# Reading a minibinder interface on a DUF695 protein

A tryptophan closes the chain of our target, a DUF695 domain-containing protein from Streptomyces. It lies among aromatic loop residues, beside a sheet rich in acidic side chains. The binder is a 64-residue miniprotein with two helices. All structures and binding effects here come from computational models, and none has been measured.

Target sequence: MSRFKPFAGFQKEFEIKIGPAIAAWNREEFAVEIREEVERILDFSFDPKETTRTDDGGYYFWYTDDRFEATLIVDDPDNEFPFDRIPVDLDVRSNLDEVPDWELVESLYDRLDALGKYYLLAMSHNSALIASNYDVGDKW

Starting binder: MSDDDYLGENLTPRQRRALIRHLRSRYRFYLASGYLSRAEVIAIIQRKIRKLGLAPSALDEVEA

The two are predicted to dock like this:
């Protein structure tokens, strides 16, 4: 049963929030790892000229072609629940009428989850919780 | 890595729109969470706006 399809009629965009499932991690190494996993899954490469860092160490990756548009943001970790475990924000949308956004994002979420290495939280543009592979508390 | 490599100086319209969507998502999420007051959420978002090199008026777009 699809977890994402029920949200198709109400959302134009979906987000996957991603965090390392291990206690000790390096932000730059994690940013590179997530970028490479997304590139492999979606079969593309981010343009290095579209990659930017903030002065607080954030990474921003941008990509678009005739199939989809992807934005991957590795921001500073929030010290407050619920963002303390999920520093990465992945926004993907389809550019093909025959591929719904929910289907593209569900496939991406499931493939990332199958790696067994990440905390994942999928949500609608309006912050409705769609899926999570870890305990995110009662307020979502 | 130099300060000239940071995002806010060379945003395309597409990149700016994606950053506003990101900030709006965080704004709405923090508010819905119930752990932070509206004032606390706004302070966090304003800090992020400054770090990203966006104009302070971007807050109006985030709150819309």
């Amino acid at each position: 049963m699809s977890r994402f399809k029920p949200f198709a009629g109400f959302q134009k965009e979906f987000e996957i929030k991603i965090g390392p499932a291990i206690a000790a991690w390096n932000r730059e190494e994690f940013a590179v790892e997530i970028r490479e996993e997304v590139e492999r899954i979606l079969d593309f490469s981010f343009d290095p000229k579209e990659t930017t860092r903030t002065d607080d160490g954030g990474y921003y990756f941008w990509y678009t072609d005739d199939r989809f548009e992807a934005t991957l943001i590795v921001d500073d970790p929030d010290n407050e629940f619920p963002f303390d475990r999920i520093p990465v924000d992945l926004d993907v949308r389809s550019n093909l009428d025959e591929v719904p956004d929910w289907e593209l994002v569900e496939s991406l979420y499931d493939r990332l989850d199958a790696l067994g290495k990440y905390y994942l939280l999928a949500m609608s543009h309006n912050s409705a919780l769609i899926a999570s592979n870890y305990d995110v508390g009662d307020k979502w | 890595m130099s300060d000239d490599d940071y995002l806010g100086e060379n945003l395309t319209p597409r990149q700016r729109r994606a950053l506003i969507r990101h900030l709006r998502s965080r704004y709405r999420f923090y508010l819905a969470s119930g752990y932070l007051s509206r004032a606390e959420v706004i302070a966090i978002i304003q800090r992020k706006i400054r770090k990203l090199g966006l104009a302070p008026s971007a807050l109006d777009e985030v709150e819309a």

Each step makes substitutions in the parent sequence, the best design so far. Substitutions always refer to the binder, and their partners belong to the target.

## The binder's N-terminal loop and helices

Step 1 is D5N/L52I. Loop residue D5 grazes the target's T52 and R53, while L52, in helix 2, packs against Y60. The pair likely leaves complex formation about as it was, and the parent stays. N5 remains peripheral and I52 still meets Y60, as one might expect of conservative changes.

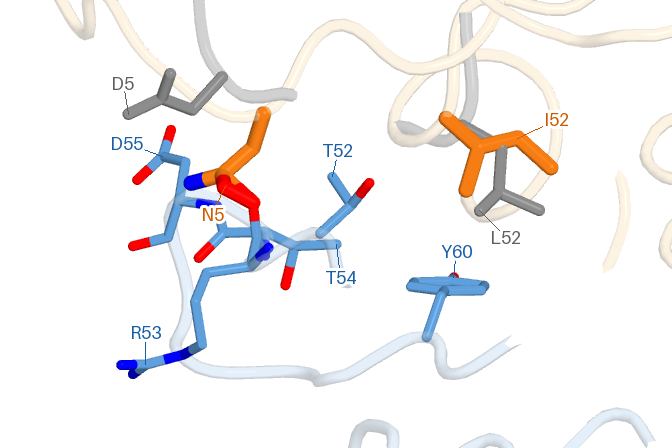
D5N/L52I near target T52, R53, D55 and Y60, with old side chains gray, new ones orange and target residues blue. Throughout, dashed lines are the polar contacts of just the one model drawn; the text counts only contacts that most of the models share.

Step 2 is M1V/R14K. M1 has no lasting contact, and R14, in helix 1, brushes the target's W62, T64 and E69. Predicted affinity goes down, so the pair is dropped. The variant cannot be placed reliably on the target, and such faint original contacts do not explain why.

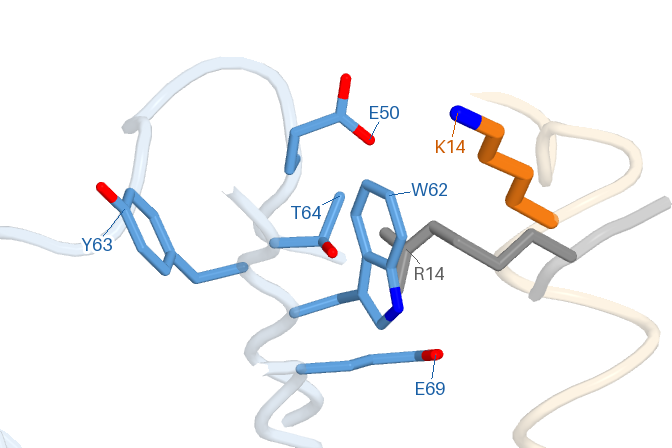
R14K beside target E50, W62, T64 and E69.

Step 3 is L7Y/R26K. Loop residue L7 rests on the target's T52 and Y60; R26, in helix 1, forms a salt bridge with D78 but lies near the positive K17. Modelled binding is essentially unchanged, and the parent stays. Y7 only skims T52 and R53, while K26 keeps the bridge and packs against F83. A small loss may offset a small gain.

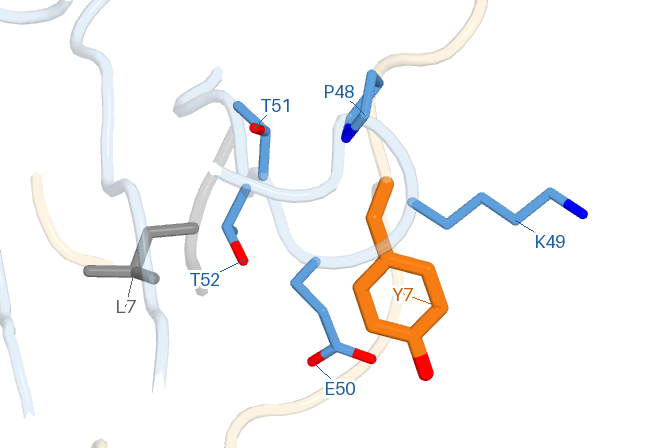
L7Y beside target E50, T51 and T52.

## Helix 2 and the target's sheet

Step 4 is S33E/K51E. S33, in helix 1, lightly touches the target's K139, and K51, in helix 2, forms a salt bridge with D56. The variant has lower predicted affinity than the parent and is discarded. No dependable pose emerges. Placing a carboxylate near D56 plausibly turns attraction into repulsion, although S33E may contribute.

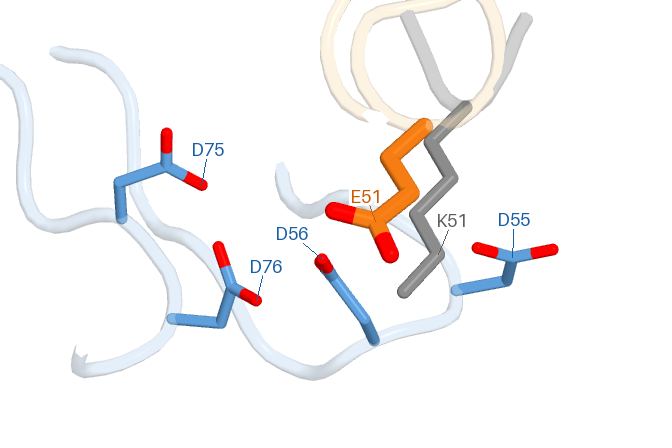
K51E near target D55, D56, D75 and D76.

Step 5 is L52F alone, replacing the leucine that lies against the target's Y60. It likely favors complex formation, and the variant becomes the parent. The pose shifts: F52 packs on T54, binder R26 gains a salt bridge to D89, and binder L7 and L19 lose some packing. The gain belongs to this substitution, perhaps because a broad, flat ring seats helix 2 better on the sheet.

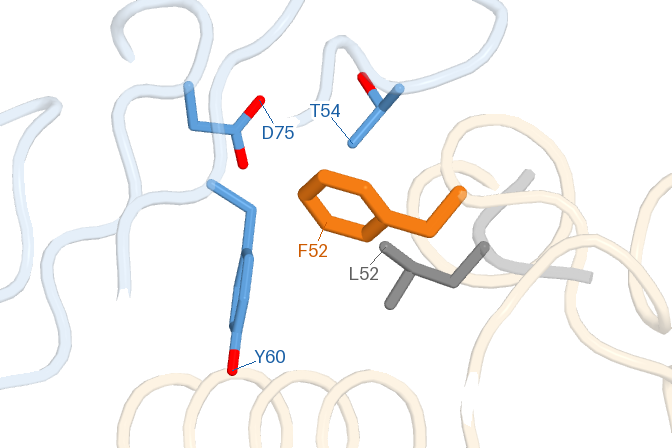
L52F among target T54, Y60 and D75.

Step 6 is L7E/H22W. L7 now has no persistent partner, while H22, in helix 1, packs on the target's I73 and hydrogen-bonds to D89. Computed affinity falls, and the parent is retained. The model finds no convincing pose. Tryptophan may be too bulky here, or the added negative charge may suit this acidic target poorly.

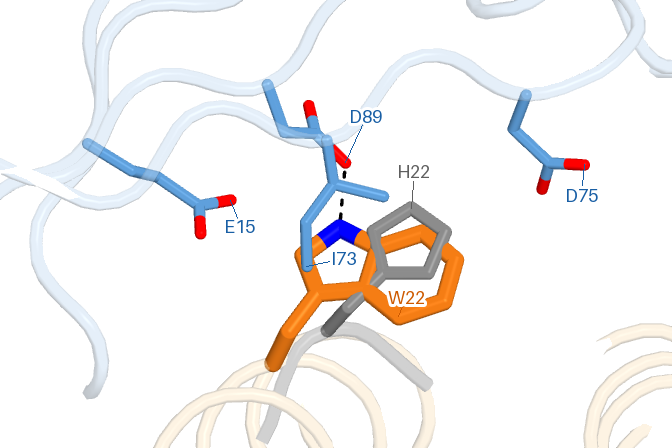
H22W near target E15, I73, D75 and D89.

## Helix 1 and the aromatic loops

Step 7 is S33L/G34N. S33 now sits against the target's F83 and W140, and G34, in the following loop, grazes K139. The pair is predicted to weaken binding and is set aside. The complex is too uncertain to read. Leucine might crowd the rings, or the turn might need the flexibility of glycine.

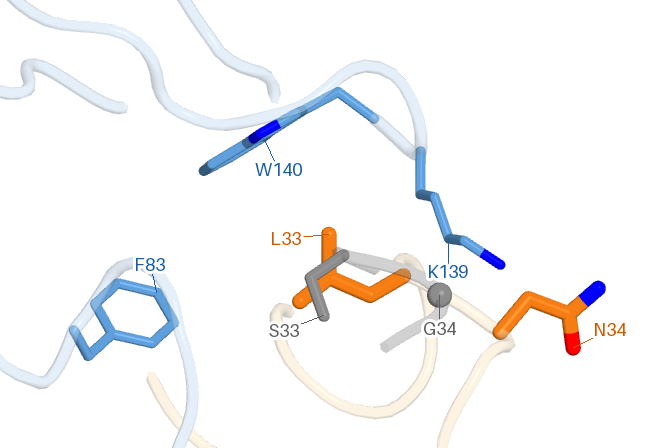
S33L/G34N beside target F83, K139 and W140.

Step 8 is H22N/R26L. H22 contacts the target's I73 and D89, while R26 bridges D78 and D89, hydrogen-bonds to the I86 backbone and remains near K17. Predicted affinity is similar to that of the parent, which stays. N22 keeps only the I73 contact, and L26 packs on K17. Relief of repulsion with K17 may compensate for the lost polar bonds.

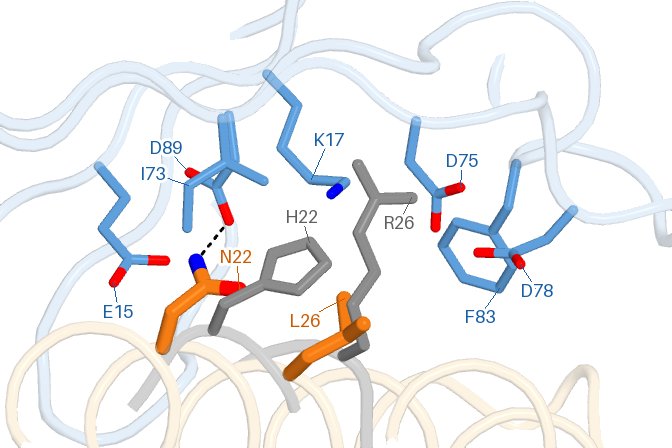
H22N/R26L near target K17, I73, D78 and D89.

Step 9 is R28M/Y35S. R28, in helix 1, hydrogen-bonds to the backbone of target H125, and loop residue Y35 packs on F81, P82, F83 and K139. The pair likely disfavors complex formation and is not kept. In a shifted pose, M28 only brushes S127 and S35 has no stable partner. Losing the ring's broad contact is a plausible cause, but the hydrogen bond disappears too.

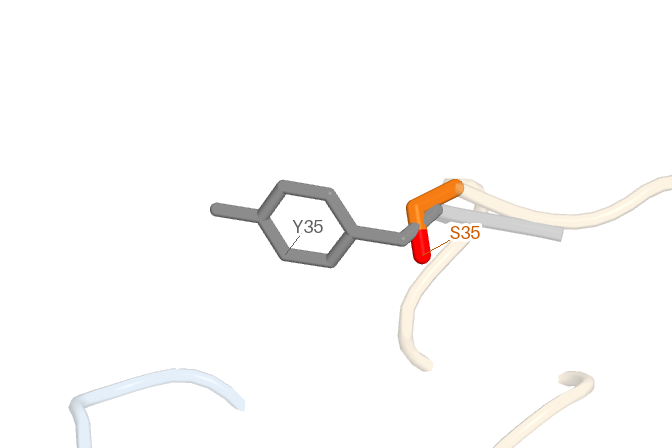
Y35S, with no target residue close enough to be drawn.

Step 10 is A18L/Y30R, both in helix 1. A18 lies against the target's Y60; Y30 packs on F83 and hydrogen-bonds to D78. Predicted affinity drops sharply, so the parent stands. No trustworthy pose remains. Arginine could in principle pair with D78, but it may replace the ring's packing poorly, and leucine may crowd Y60.

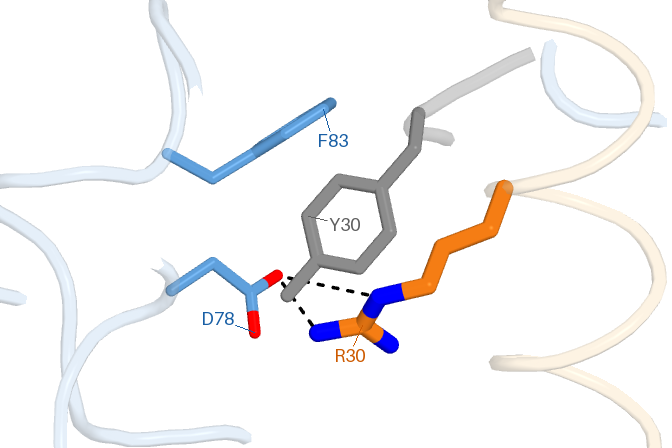
Y30R beside target D78 and F83.

## The acidic patches

Step 11 is R21N/K48H. R21, in helix 1, forms salt bridges with the target's E13 and D91, despite nearby R93. K48, in helix 2, bridges D75 and D78. The pair weakens modelled binding and is dropped. The binder's position becomes uncertain, possibly because shorter, largely neutral side chains cannot sustain those bridges.

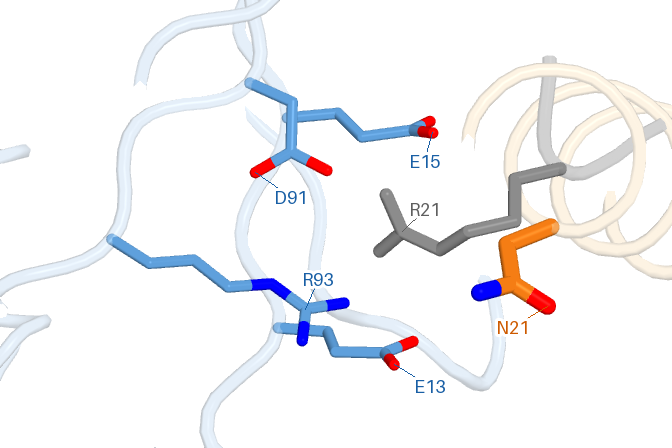
R21N among target E13, E15, D91 and R93.

Step 12 is R14L/F52Y. R14 now bridges the target's E50 and packs on W62, while F52 rests on T54. Expected affinity is far lower than for the parent, which is retained. There is no reliable pose to inspect. The added hydroxyl may be hard to accommodate against the sheet, although R14L could be responsible instead.

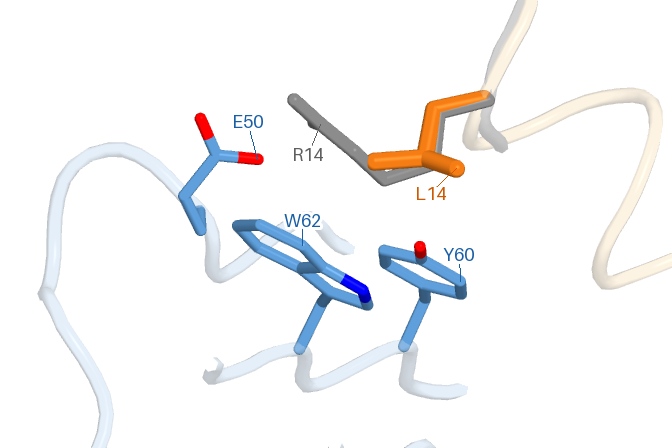
R14L near target E50, Y60 and W62.

Step 13 is L19E/Y30D. L19, in helix 1, just reaches the target's I73, and Y30 contacts D78 and F83. These substitutions likely disfavor complex formation and are discarded. The model settles on no clear pose. Both add negative charge to an acidic interface, and D30 would face D78 with no ring to pack on F83.

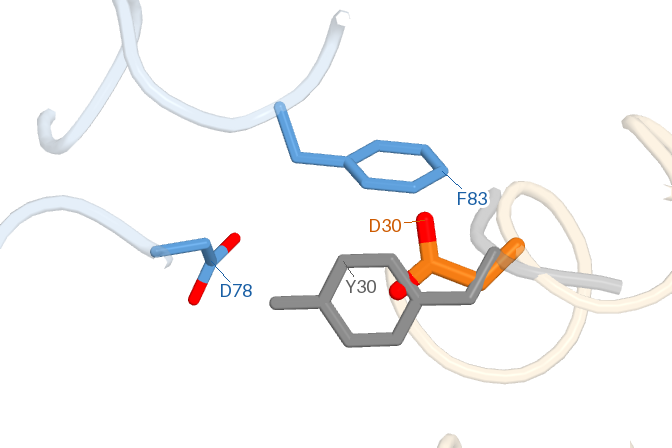
Y30D beside target D78 and F83.

Step 14 is R26Q/R47Q. R26 contacts the target's D78, I86 and D89 close to K17, while R47, in helix 2, has no regular partner. Predicted affinity goes up, giving a new parent. Q26 hydrogen-bonds to D89, Q47 stays unengaged, and binder L11 gains packing on T52 and Y60. Glutamine at 26 may keep a useful polar bond without repelling K17, though the two substitutions are not tested separately.

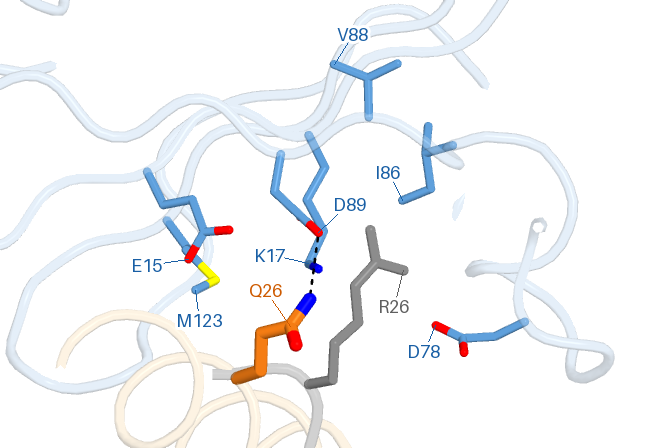
R26Q among target K17, D78, I86 and D89.

## The two ends of the sheet contact

Step 15 is L11Y/Q15R. Loop residue L11 lies on the target's T52 and Y60. Q15, in helix 1, packs on Y60 and W62 and hydrogen-bonds to Y60 and the E50 backbone. The pair is predicted to strengthen binding and is carried forward. Y11 keeps the same partners, while R15 adds a salt bridge to E50 and a hydrogen bond to T52. Arginine seems well suited, with a long stem for the rings and a charged tip for E50, but Y11 may also help.

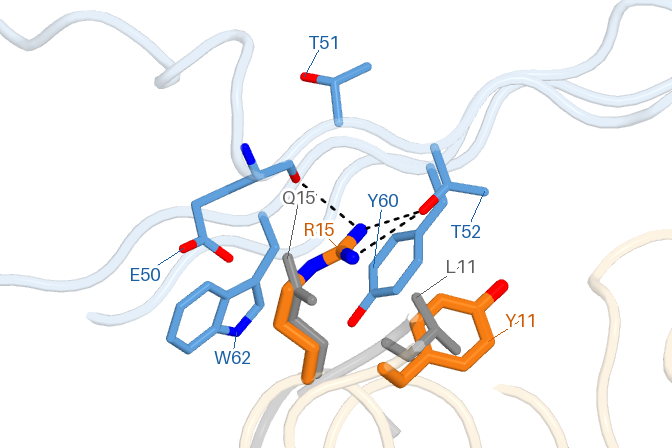
L11Y/Q15R against target E50, T52, Y60 and W62.

Step 16 is R14G/Q47R. R14 packs on the target's W62, and Q47 has no steady partner. The variant has higher predicted affinity and replaces the parent. G14 hardly reaches W62, while the restored R47 now bridges D75 and D78. Those bridges may explain the gain, although arginine lacked them earlier and G14 could matter too. A residue's value appears to depend on the surrounding sequence.

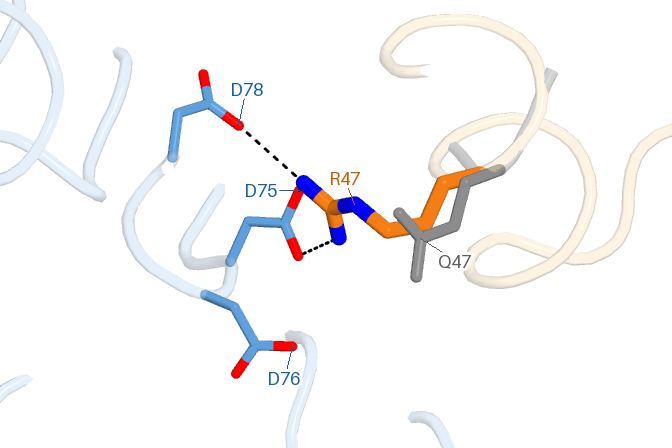
Q47R near target D75, D76 and D78.

## What this target wants from a binder

The best design comes from step 16 and carries L11Y/R14G/Q15R/R26Q/L52F. Its modelled interface is confident, and its predicted binding is far better than at the start.

Final binder: MSDDDYLGENYTPGRRRALIRHLRSQYRFYLASGYLSRAEVIAIIQRKIRKFGLAPSALDEVEA

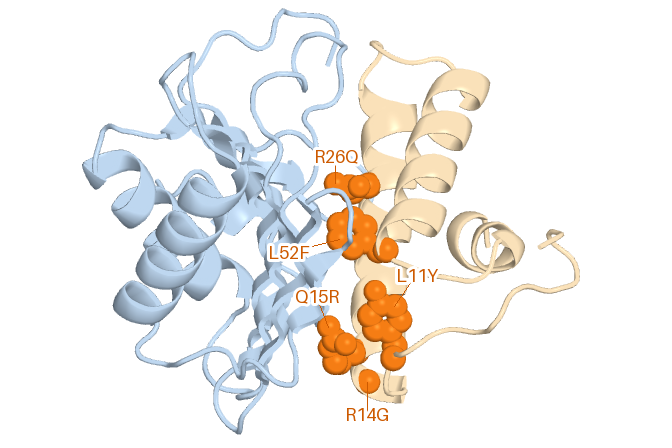
The final complex, with the target pale blue, the binder pale orange and side chains that differ from the start as orange spheres.

The predictions favor aromatic packing in two regions. Binder F29, Y30 and Y35 cover the target's loops around F83 and W140, with a small serine at 33 between them; F29 is never varied, so its role rests on contacts alone. On the sheet, binder Y11 meets Y60, and F52 now lies across T54, G58, Y59, Y60, I73 and D75. Only L52F is shown to help on its own.

They also favor positive side chains facing the target's acids: R15 at E50, R21 at E13, E69 and D91, and R47, K48 and K51 around D75, D76 and D78. Position 26, between the target's K17 and D89, tolerates several side chains, with neutral glutamine in the best design. Position 14 can do without its arginine once R15 is present.

The predictions argue against new acids at binder positions 19, 30 and 51, extra bulk at 18, 22 and 33, loss of the rings at 30 and 35, and tyrosine at 52. Each of these warnings comes from paired substitutions, so its assignment to one position remains an inference.